The starting design is a 112-residue nanobody (VHH) directed at thioredoxin from Opitutaceae. How it sits on this target is uncertain, as the modelling does not settle on a reliable placement.

Target sequence: MESTSSLVSHATVADFASVALDASADRLVLVDFWAGWCGPCKAMSPVLDEIASTHPDTVKVVKVDVDSEQKLALDHGIRALPTLLLIKDRAVVKQLVGLQSAAAISEAVAAA

Starting nanobody: EVQLVESGGGLVQAGGSLRLSCVASGISIGDSILAWYRQPPGNERDWVATIMKKMILYADSVKGRFTVSRDNAKNTLYLQMNSLEPEDTATYYCWDNDRQIWGQGTLVTVSS

Co-folded model of the target and the binder:
């Protein structure tokens, strides 16, 4: 039950630069904008958990709860959930909007 | 069959107001993430606004002039457009995030 929380970093407006942008120098950072009431977000969560656990040296998953972090959502132009930002070297290199399959996310990760 | 049907478009003078409706059939739009997009003549479809459970997001160009709401009993999404400008001329579409369904669109023309 706690597996999703224990495998995934959570960010706030205060620490986003550190946990996502700075970290993106070392690993591809997948930033998942989500909410607890969002059905498609819940469906995508185990896919992200598996990617994080399978590629811990090359991929980091960071989650942003849009209910708690409305400013981060607004600043990144989040207008649908889930939205996944792929960040490398402090830049967003890809945005995936809506529910994504494991194959679609893996393809985007490989291309980044 | 699942459908979203927009209505309420038309010709209006600059400074005027219109209210658009998007009626869903075959699904309940209850706690879904819902959005309005618009396509100006000869241009790409642009995001206008998204309504979520705890927040409503607006494009900068419409903030303060447009208001999104929904009536779950009528299965209807609304867009109240005030202080209309010629640049608001477009076909307006509603969109349901969870089901990824588009409406057919309703044309709004704002004359100067």

All structures and binding effects here are computed, and none was measured in an experiment. Residues are numbered sequentially along each chain, without an antibody numbering scheme. Each candidate is made from the best design so far, called the parent, and compared with it.

## Candidate 1

What does I33L/K53R/M55R do to the starting design?

Prediction: It is expected to reduce affinity. The replacements reshape a hydrophobic side chain in CDR1 and put two arginines in CDR2. Neither design can be placed reliably on the target, so contacts cannot explain the result.

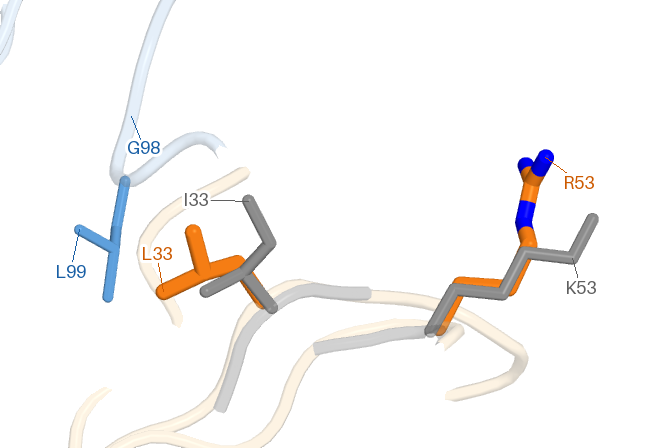
I33L and K53R near target G98 and L99, with the old binder laid onto the new pose; old side chains are gray, new ones orange and target residues blue. Each close-up shows one of several predicted models, with close polar atoms joined by dashes; the description keeps to bonds found in a majority of the models.

## Candidate 2

How does W95G/N97T/D98Y fare in CDR3?

Prediction: The set is predicted to destabilize the complex. The loop loses a large aromatic side chain at position 95 and gains another in place of a charge at 98. Its placement remains uncertain, leaving the cause open.

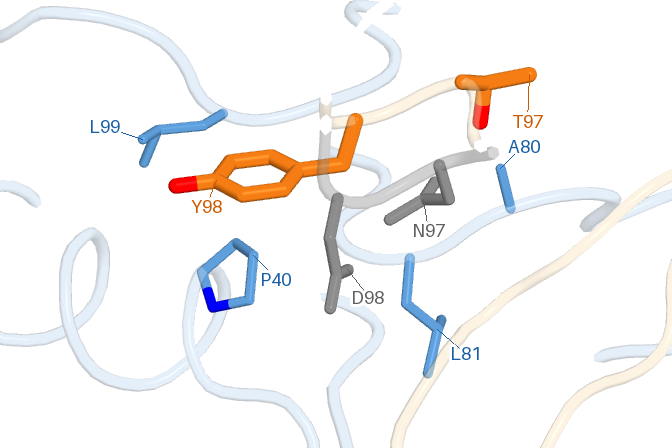
D98Y and N97T with target P40, A80, L81 and L99.

## Candidate 3

What is the effect of K53V alone?

Prediction: Reduced affinity is expected. A long, positive CDR2 side chain becomes short and hydrophobic. Length or charge may matter here, though there are no dependable contacts to confirm it.

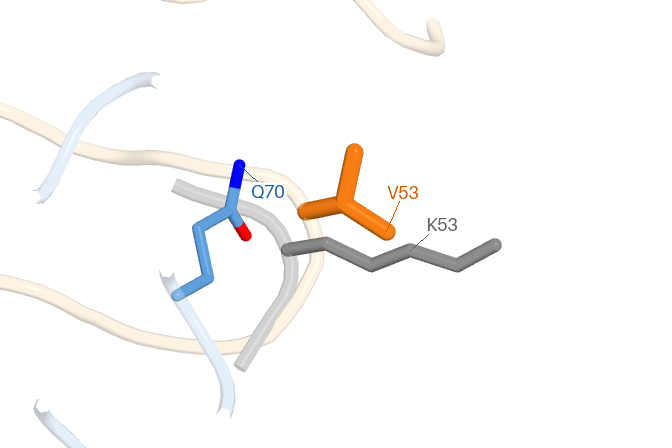
K53V near target Q70, with the old binder laid onto the new pose.

## Candidate 4

What happens with D31N/I33A/K53R?

Prediction: This candidate is expected to enhance affinity and becomes the parent. A defined interface now appears. In CDR1, A33 rests against target W37 and N31 grazes it. In CDR2, R53 lies against the same tryptophan and forms a salt bridge with target D67. Arginine suits an aromatic ring beside an acid, since its tip is both flat and positive, but the credit cannot be divided among the three replacements.

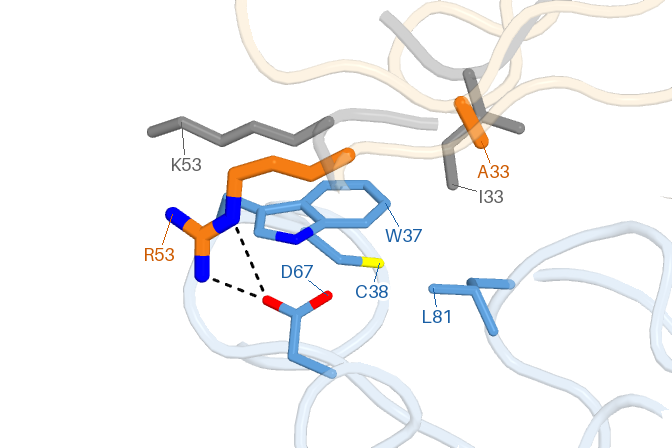
I33A and K53R with target W37, C38, D67 and L81.

## Candidate 5

How does S32H/A33I/N97Q compare with the parent?

Prediction: It is predicted to destabilize the complex, and the placement becomes uncertain again. In the parent, S32 and A33 meet target W37, while N97 in CDR3 touches target L81 and hydrogen-bonds to its backbone. Larger residues could crowd the tryptophan, or the longer glutamine could misalign that bond.

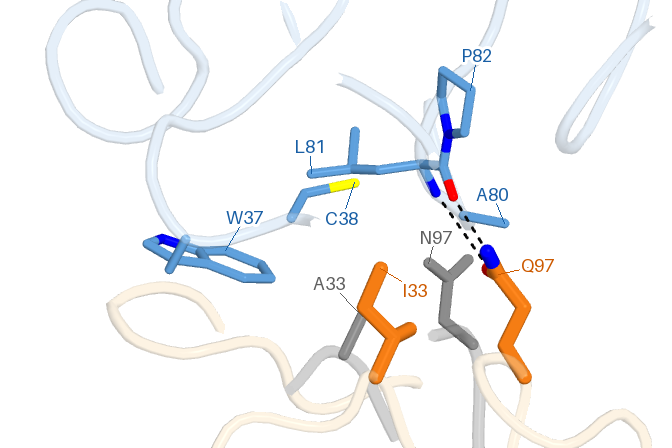
N97Q and A33I with target W37, C38, A80, L81 and P82.

## Candidate 6

What follows from S32I/M55V/N97I?

Prediction: Affinity is expected to fall sharply, with no reliable pose remaining. Isoleucine has no side-chain group that could reproduce the hydrogen bond from binder N97 to target L81. Valine may also be too short to reach A73 and L74, the target helix residues that binder M55 contacts.

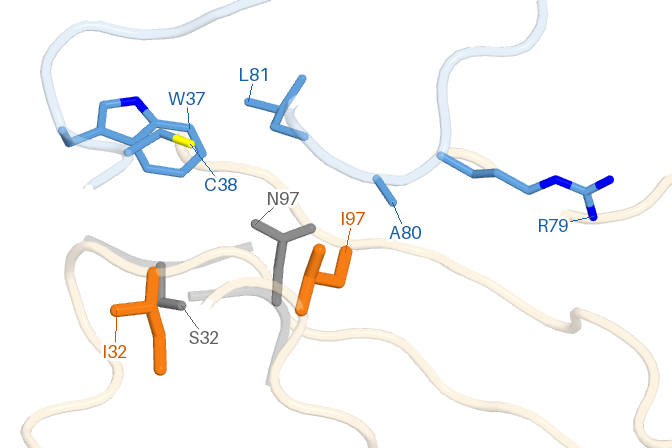
N97I and S32I near target W37, A80 and L81, with the variant laid onto the earlier design's pose.

## Candidate 7

What does A33L do on its own?

Prediction: It is predicted to stabilize the complex and is carried forward. Alanine reaches only target W37, whereas leucine also meets R79, A80 and L81 on a neighboring target loop. Filling the space between these loops plausibly explains the gain. Elsewhere, binder M55 picks up target Q70, and binder M52 lets go of target L81.

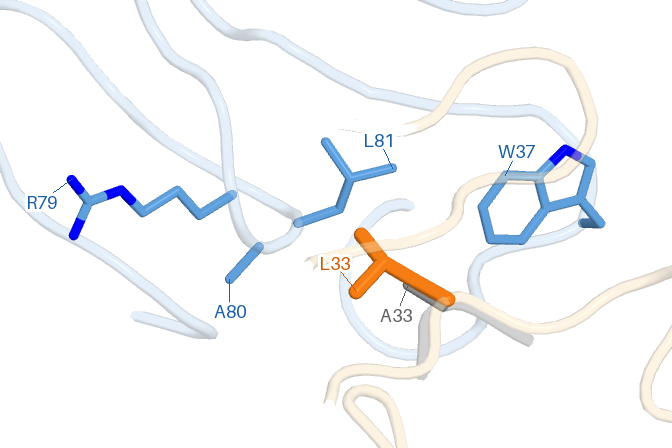
A33L among target W37, R79, A80 and L81.

## Candidate 8

How does the complex respond to N31L/R53I/W95R?

Prediction: It is predicted to be strongly destabilized, and the binder has no clear placement. The parent's N31 only brushes target W37, but its R53 packs there and pairs with target D67, and its W95 covers target A80. Losing the salt bridge or putting a charge against that alanine could each be costly.

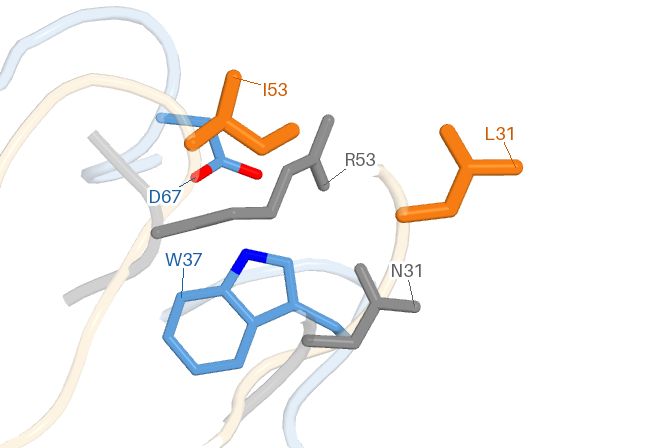
R53I and N31L with target W37 and D67.

## Candidate 9

What comes of the single replacement R53A?

Prediction: It is expected to reduce affinity greatly. Alanine can neither pair with target D67 nor offer target W37 the broad surface of arginine, and the pose becomes unreliable. This isolates binder R53 as important to this parent, without separating its charge from its packing.

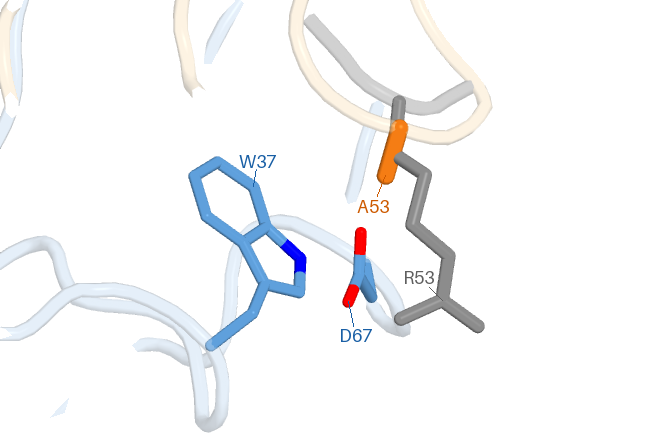
R53A beside target W37 and D67.

## Candidate 10

Where does K54S/M55L/N97L leave the design?

Prediction: A large loss of affinity is expected, with no dependable placement. In the parent, K54 contacts target Q70, M55 lies along target Q70, A73 and L74, and N97 bonds to the backbone of target L81. The new CDR2 residues may fit the helix less well, and a leucine side chain at 97 cannot form a hydrogen bond.

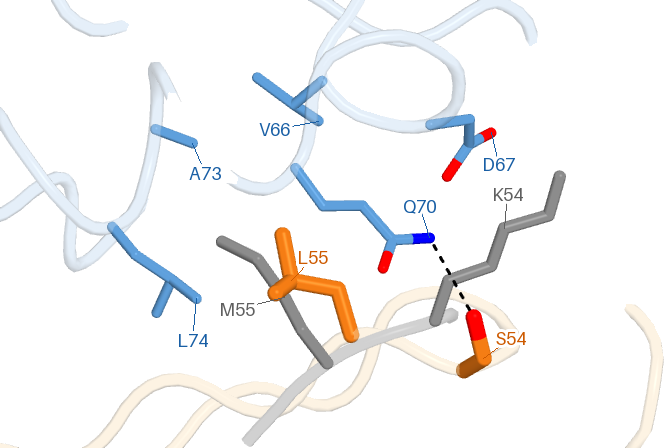
M55L and K54S with target V66, D67, Q70, A73 and L74.

## Candidate 11

What is the outcome of L33R/T50K/M55F?

Prediction: The set is predicted to destabilize the complex markedly, and the binder adopts a different pose. Its R33 and K50 both form salt bridges with target D67, K50 meets target W37, and F55 keeps the helix contacts. Gone are the packing of binder L33 and the hydrogen bond from binder T50 to the backbone of target R79. The new charge pairs apparently do not make up for the original fit.

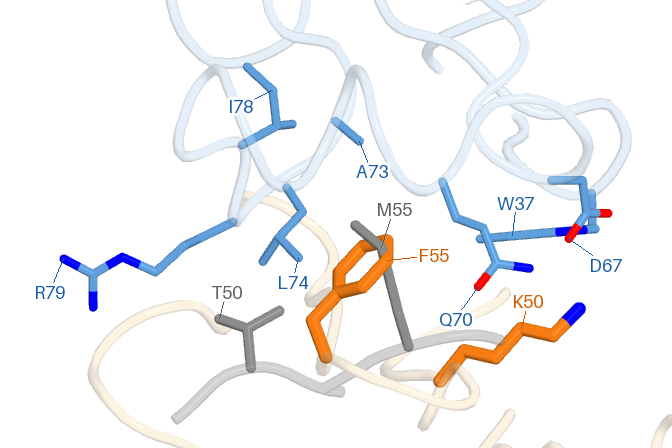
M55F and T50K with target W37, D67, Q70, A73, L74 and R79.

## Candidate 12

How does S32F/R53Y/D98W, with an aromatic residue in each CDR, perform?

Prediction: It is expected to reduce affinity substantially, and no trustworthy pose emerges. Tyrosine cannot replace the salt bridge from binder R53 to target D67. The other rings may crowd target W37 and P40, which the parent's S32 and D98 respectively touch.

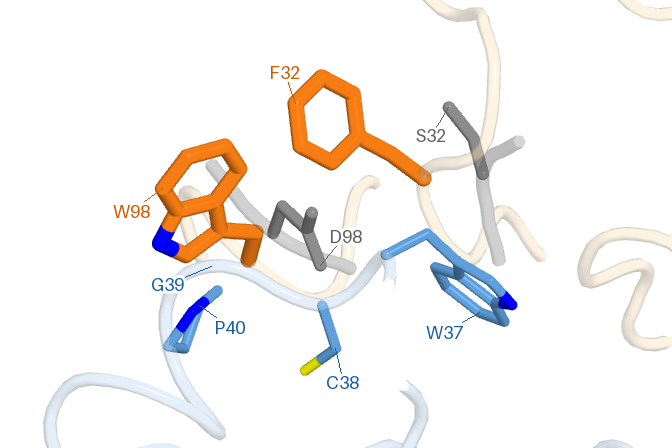
D98W and S32F with target W37, C38, G39 and P40.

## Candidate 13

What difference does L57I make in CDR2?

Prediction: Enhanced affinity is expected, making this the new parent. Both side chains contact target L74, but isoleucine meets target I78 where leucine meets G77. Binder R53 gains packing against target D67, while binder M52 and N97 lose packing against target I78 and L81, respectively. Branching nearer the backbone may fit better, although these mixed changes give no clear explanation.

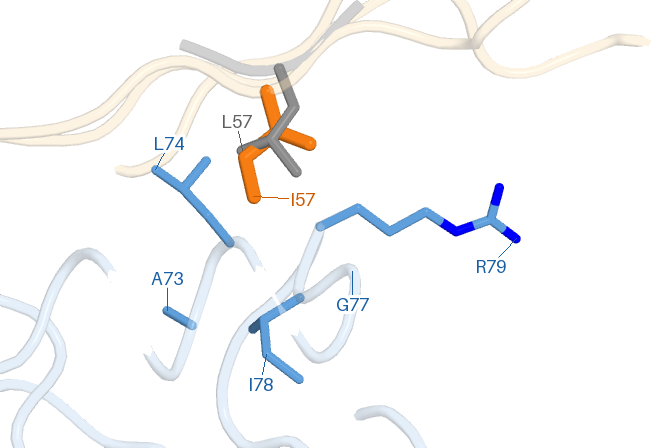
L57I with target A73, L74, G77, I78 and R79.

## Candidate 14

What results from L33A/Q100D?

Prediction: The pair is predicted to stabilize the complex, and both replacements are kept. Binder position 33 retains target W37 but gives up A80 and L81. Binder M52 now contacts both of those, plus target I78, and leaves target V66, so it may take over the space leucine vacates. Neither residue at CDR3 position 100 touches the target steadily. Since leucine is favored over alanine in candidate 7, the gain may depend on the changed surroundings or on Q100D.

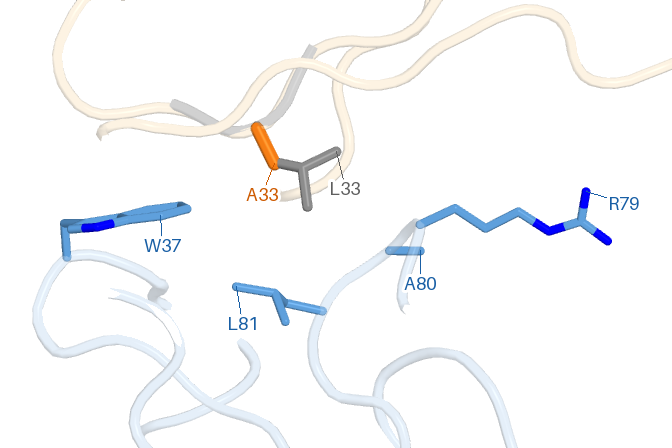
L33A among target W37, R79, A80 and L81.

## Candidate 15

How does S32M/D98E affect binding?

Prediction: It is expected to reduce affinity. Binder position 32 still only skims target W37, and 98 still rests on target P40, so the longer side chains find no new partners. Binder M52 loses target I78, but the contacts otherwise say little about the decline.

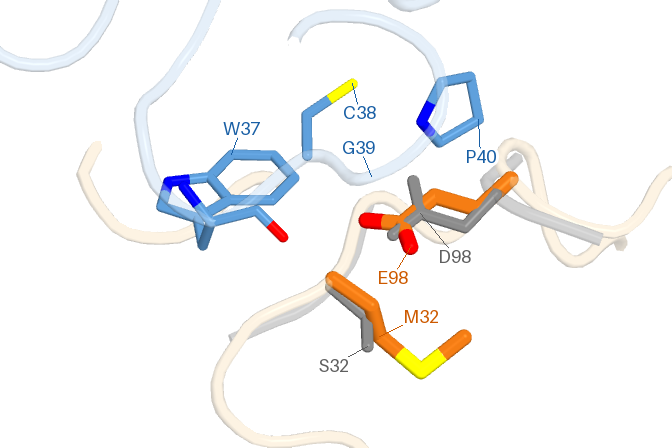
D98E and S32M with target W37, C38, G39 and P40.

## Candidate 16

What does N31K/S32T/I57Y bring?

Prediction: Strong destabilization of the complex is predicted. The two CDR1 positions remain at the fringe of target W37. The parent's I57 now contacts target L74, G77 and R79, whereas Y57 sits on target A73 and L74. Binder M55 loses both of those helix residues, and binder M52 loses target I78, suggesting that the bulky ring displaces its neighbors.

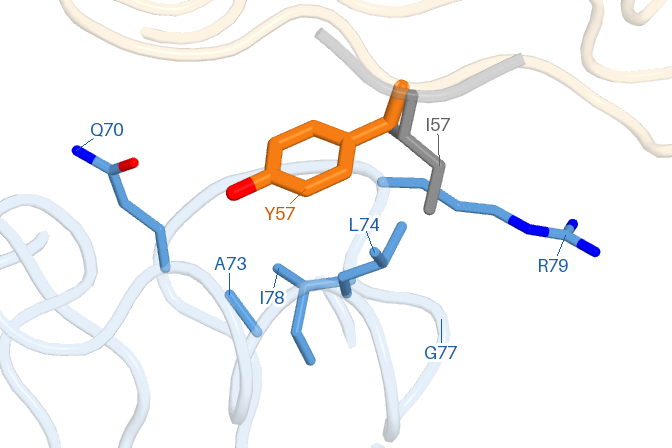
I57Y with target Q70, A73, L74, G77, I78 and R79.

## Candidate 17

How does M55Y/I56T/D98N turn out?

Prediction: It is expected to enhance affinity and is carried forward. Binder Y55 keeps methionine's contacts with target Q70, A73 and L74, adds target V66, and hydrogen-bonds to the backbone of target I78. In CDR3, N98 trades aspartate's contact with target P40 for packing on target W37 and a hydrogen bond to its backbone. Binder position 56 still just grazes target L74, and binder M52 loses target I78. The new hydrogen bonds plausibly help, though no replacement is tested alone.

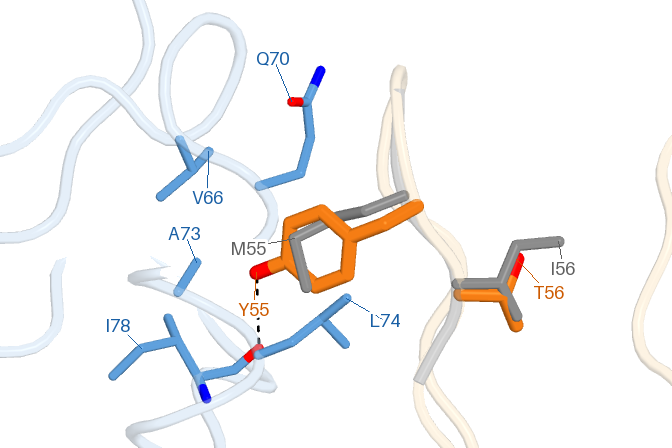
M55Y and I56T with target V66, Q70, A73, L74 and I78.

## The best design and what the target favors

Candidate 17 is the best overall, differing from the start by D31N/I33A/K53R/M55Y/I56T/L57I/D98N/Q100D. Its predicted affinity is far higher, and its interface is modelled with confidence.

Final nanobody: EVQLVESGGGLVQAGGSLRLSCVASGISIGNSALAWYRQPPGNERDWVATIMRKYTIYADSVKGRFTVSRDNAKNTLYLQMNSLEPEDTATYYCWDNNRDIWGQGTLVTVSS

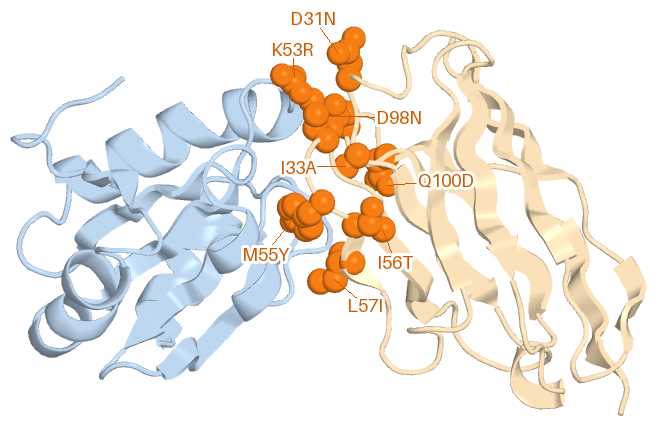
The final complex, with the target pale blue, the binder pale orange and side chains that differ from the start as orange spheres.

The predictions favor a binder that surrounds target W37, here with A33, M52, R53 and N98. Arginine is preferred at 53, although its earlier salt bridge with target D67 is absent from the final model. Position 33 takes alanine or leucine, apparently depending on its surroundings.

Along the target's Q70 to L74 helix and the loop after it, the favored arrangement has lysine at binder position 54, tyrosine at 55 and a compact, branched hydrophobic residue at 57. The binder's framework W47 and CDR3 W95 supply aromatic surfaces for target R79 and A80. Neutral polar groups suit the exposed target backbone: binder T50, Y55, N97 and N98 hydrogen-bond to target R79, I78, L81 and W37, respectively.

The clearest thing to avoid is a small nonpolar residue at binder position 53. With less certainty, because these replacements come in groups, the predictions also disfavor larger residues at 32, tyrosine at 57, positive charges at 33 and 50, and giving up W95 or N97.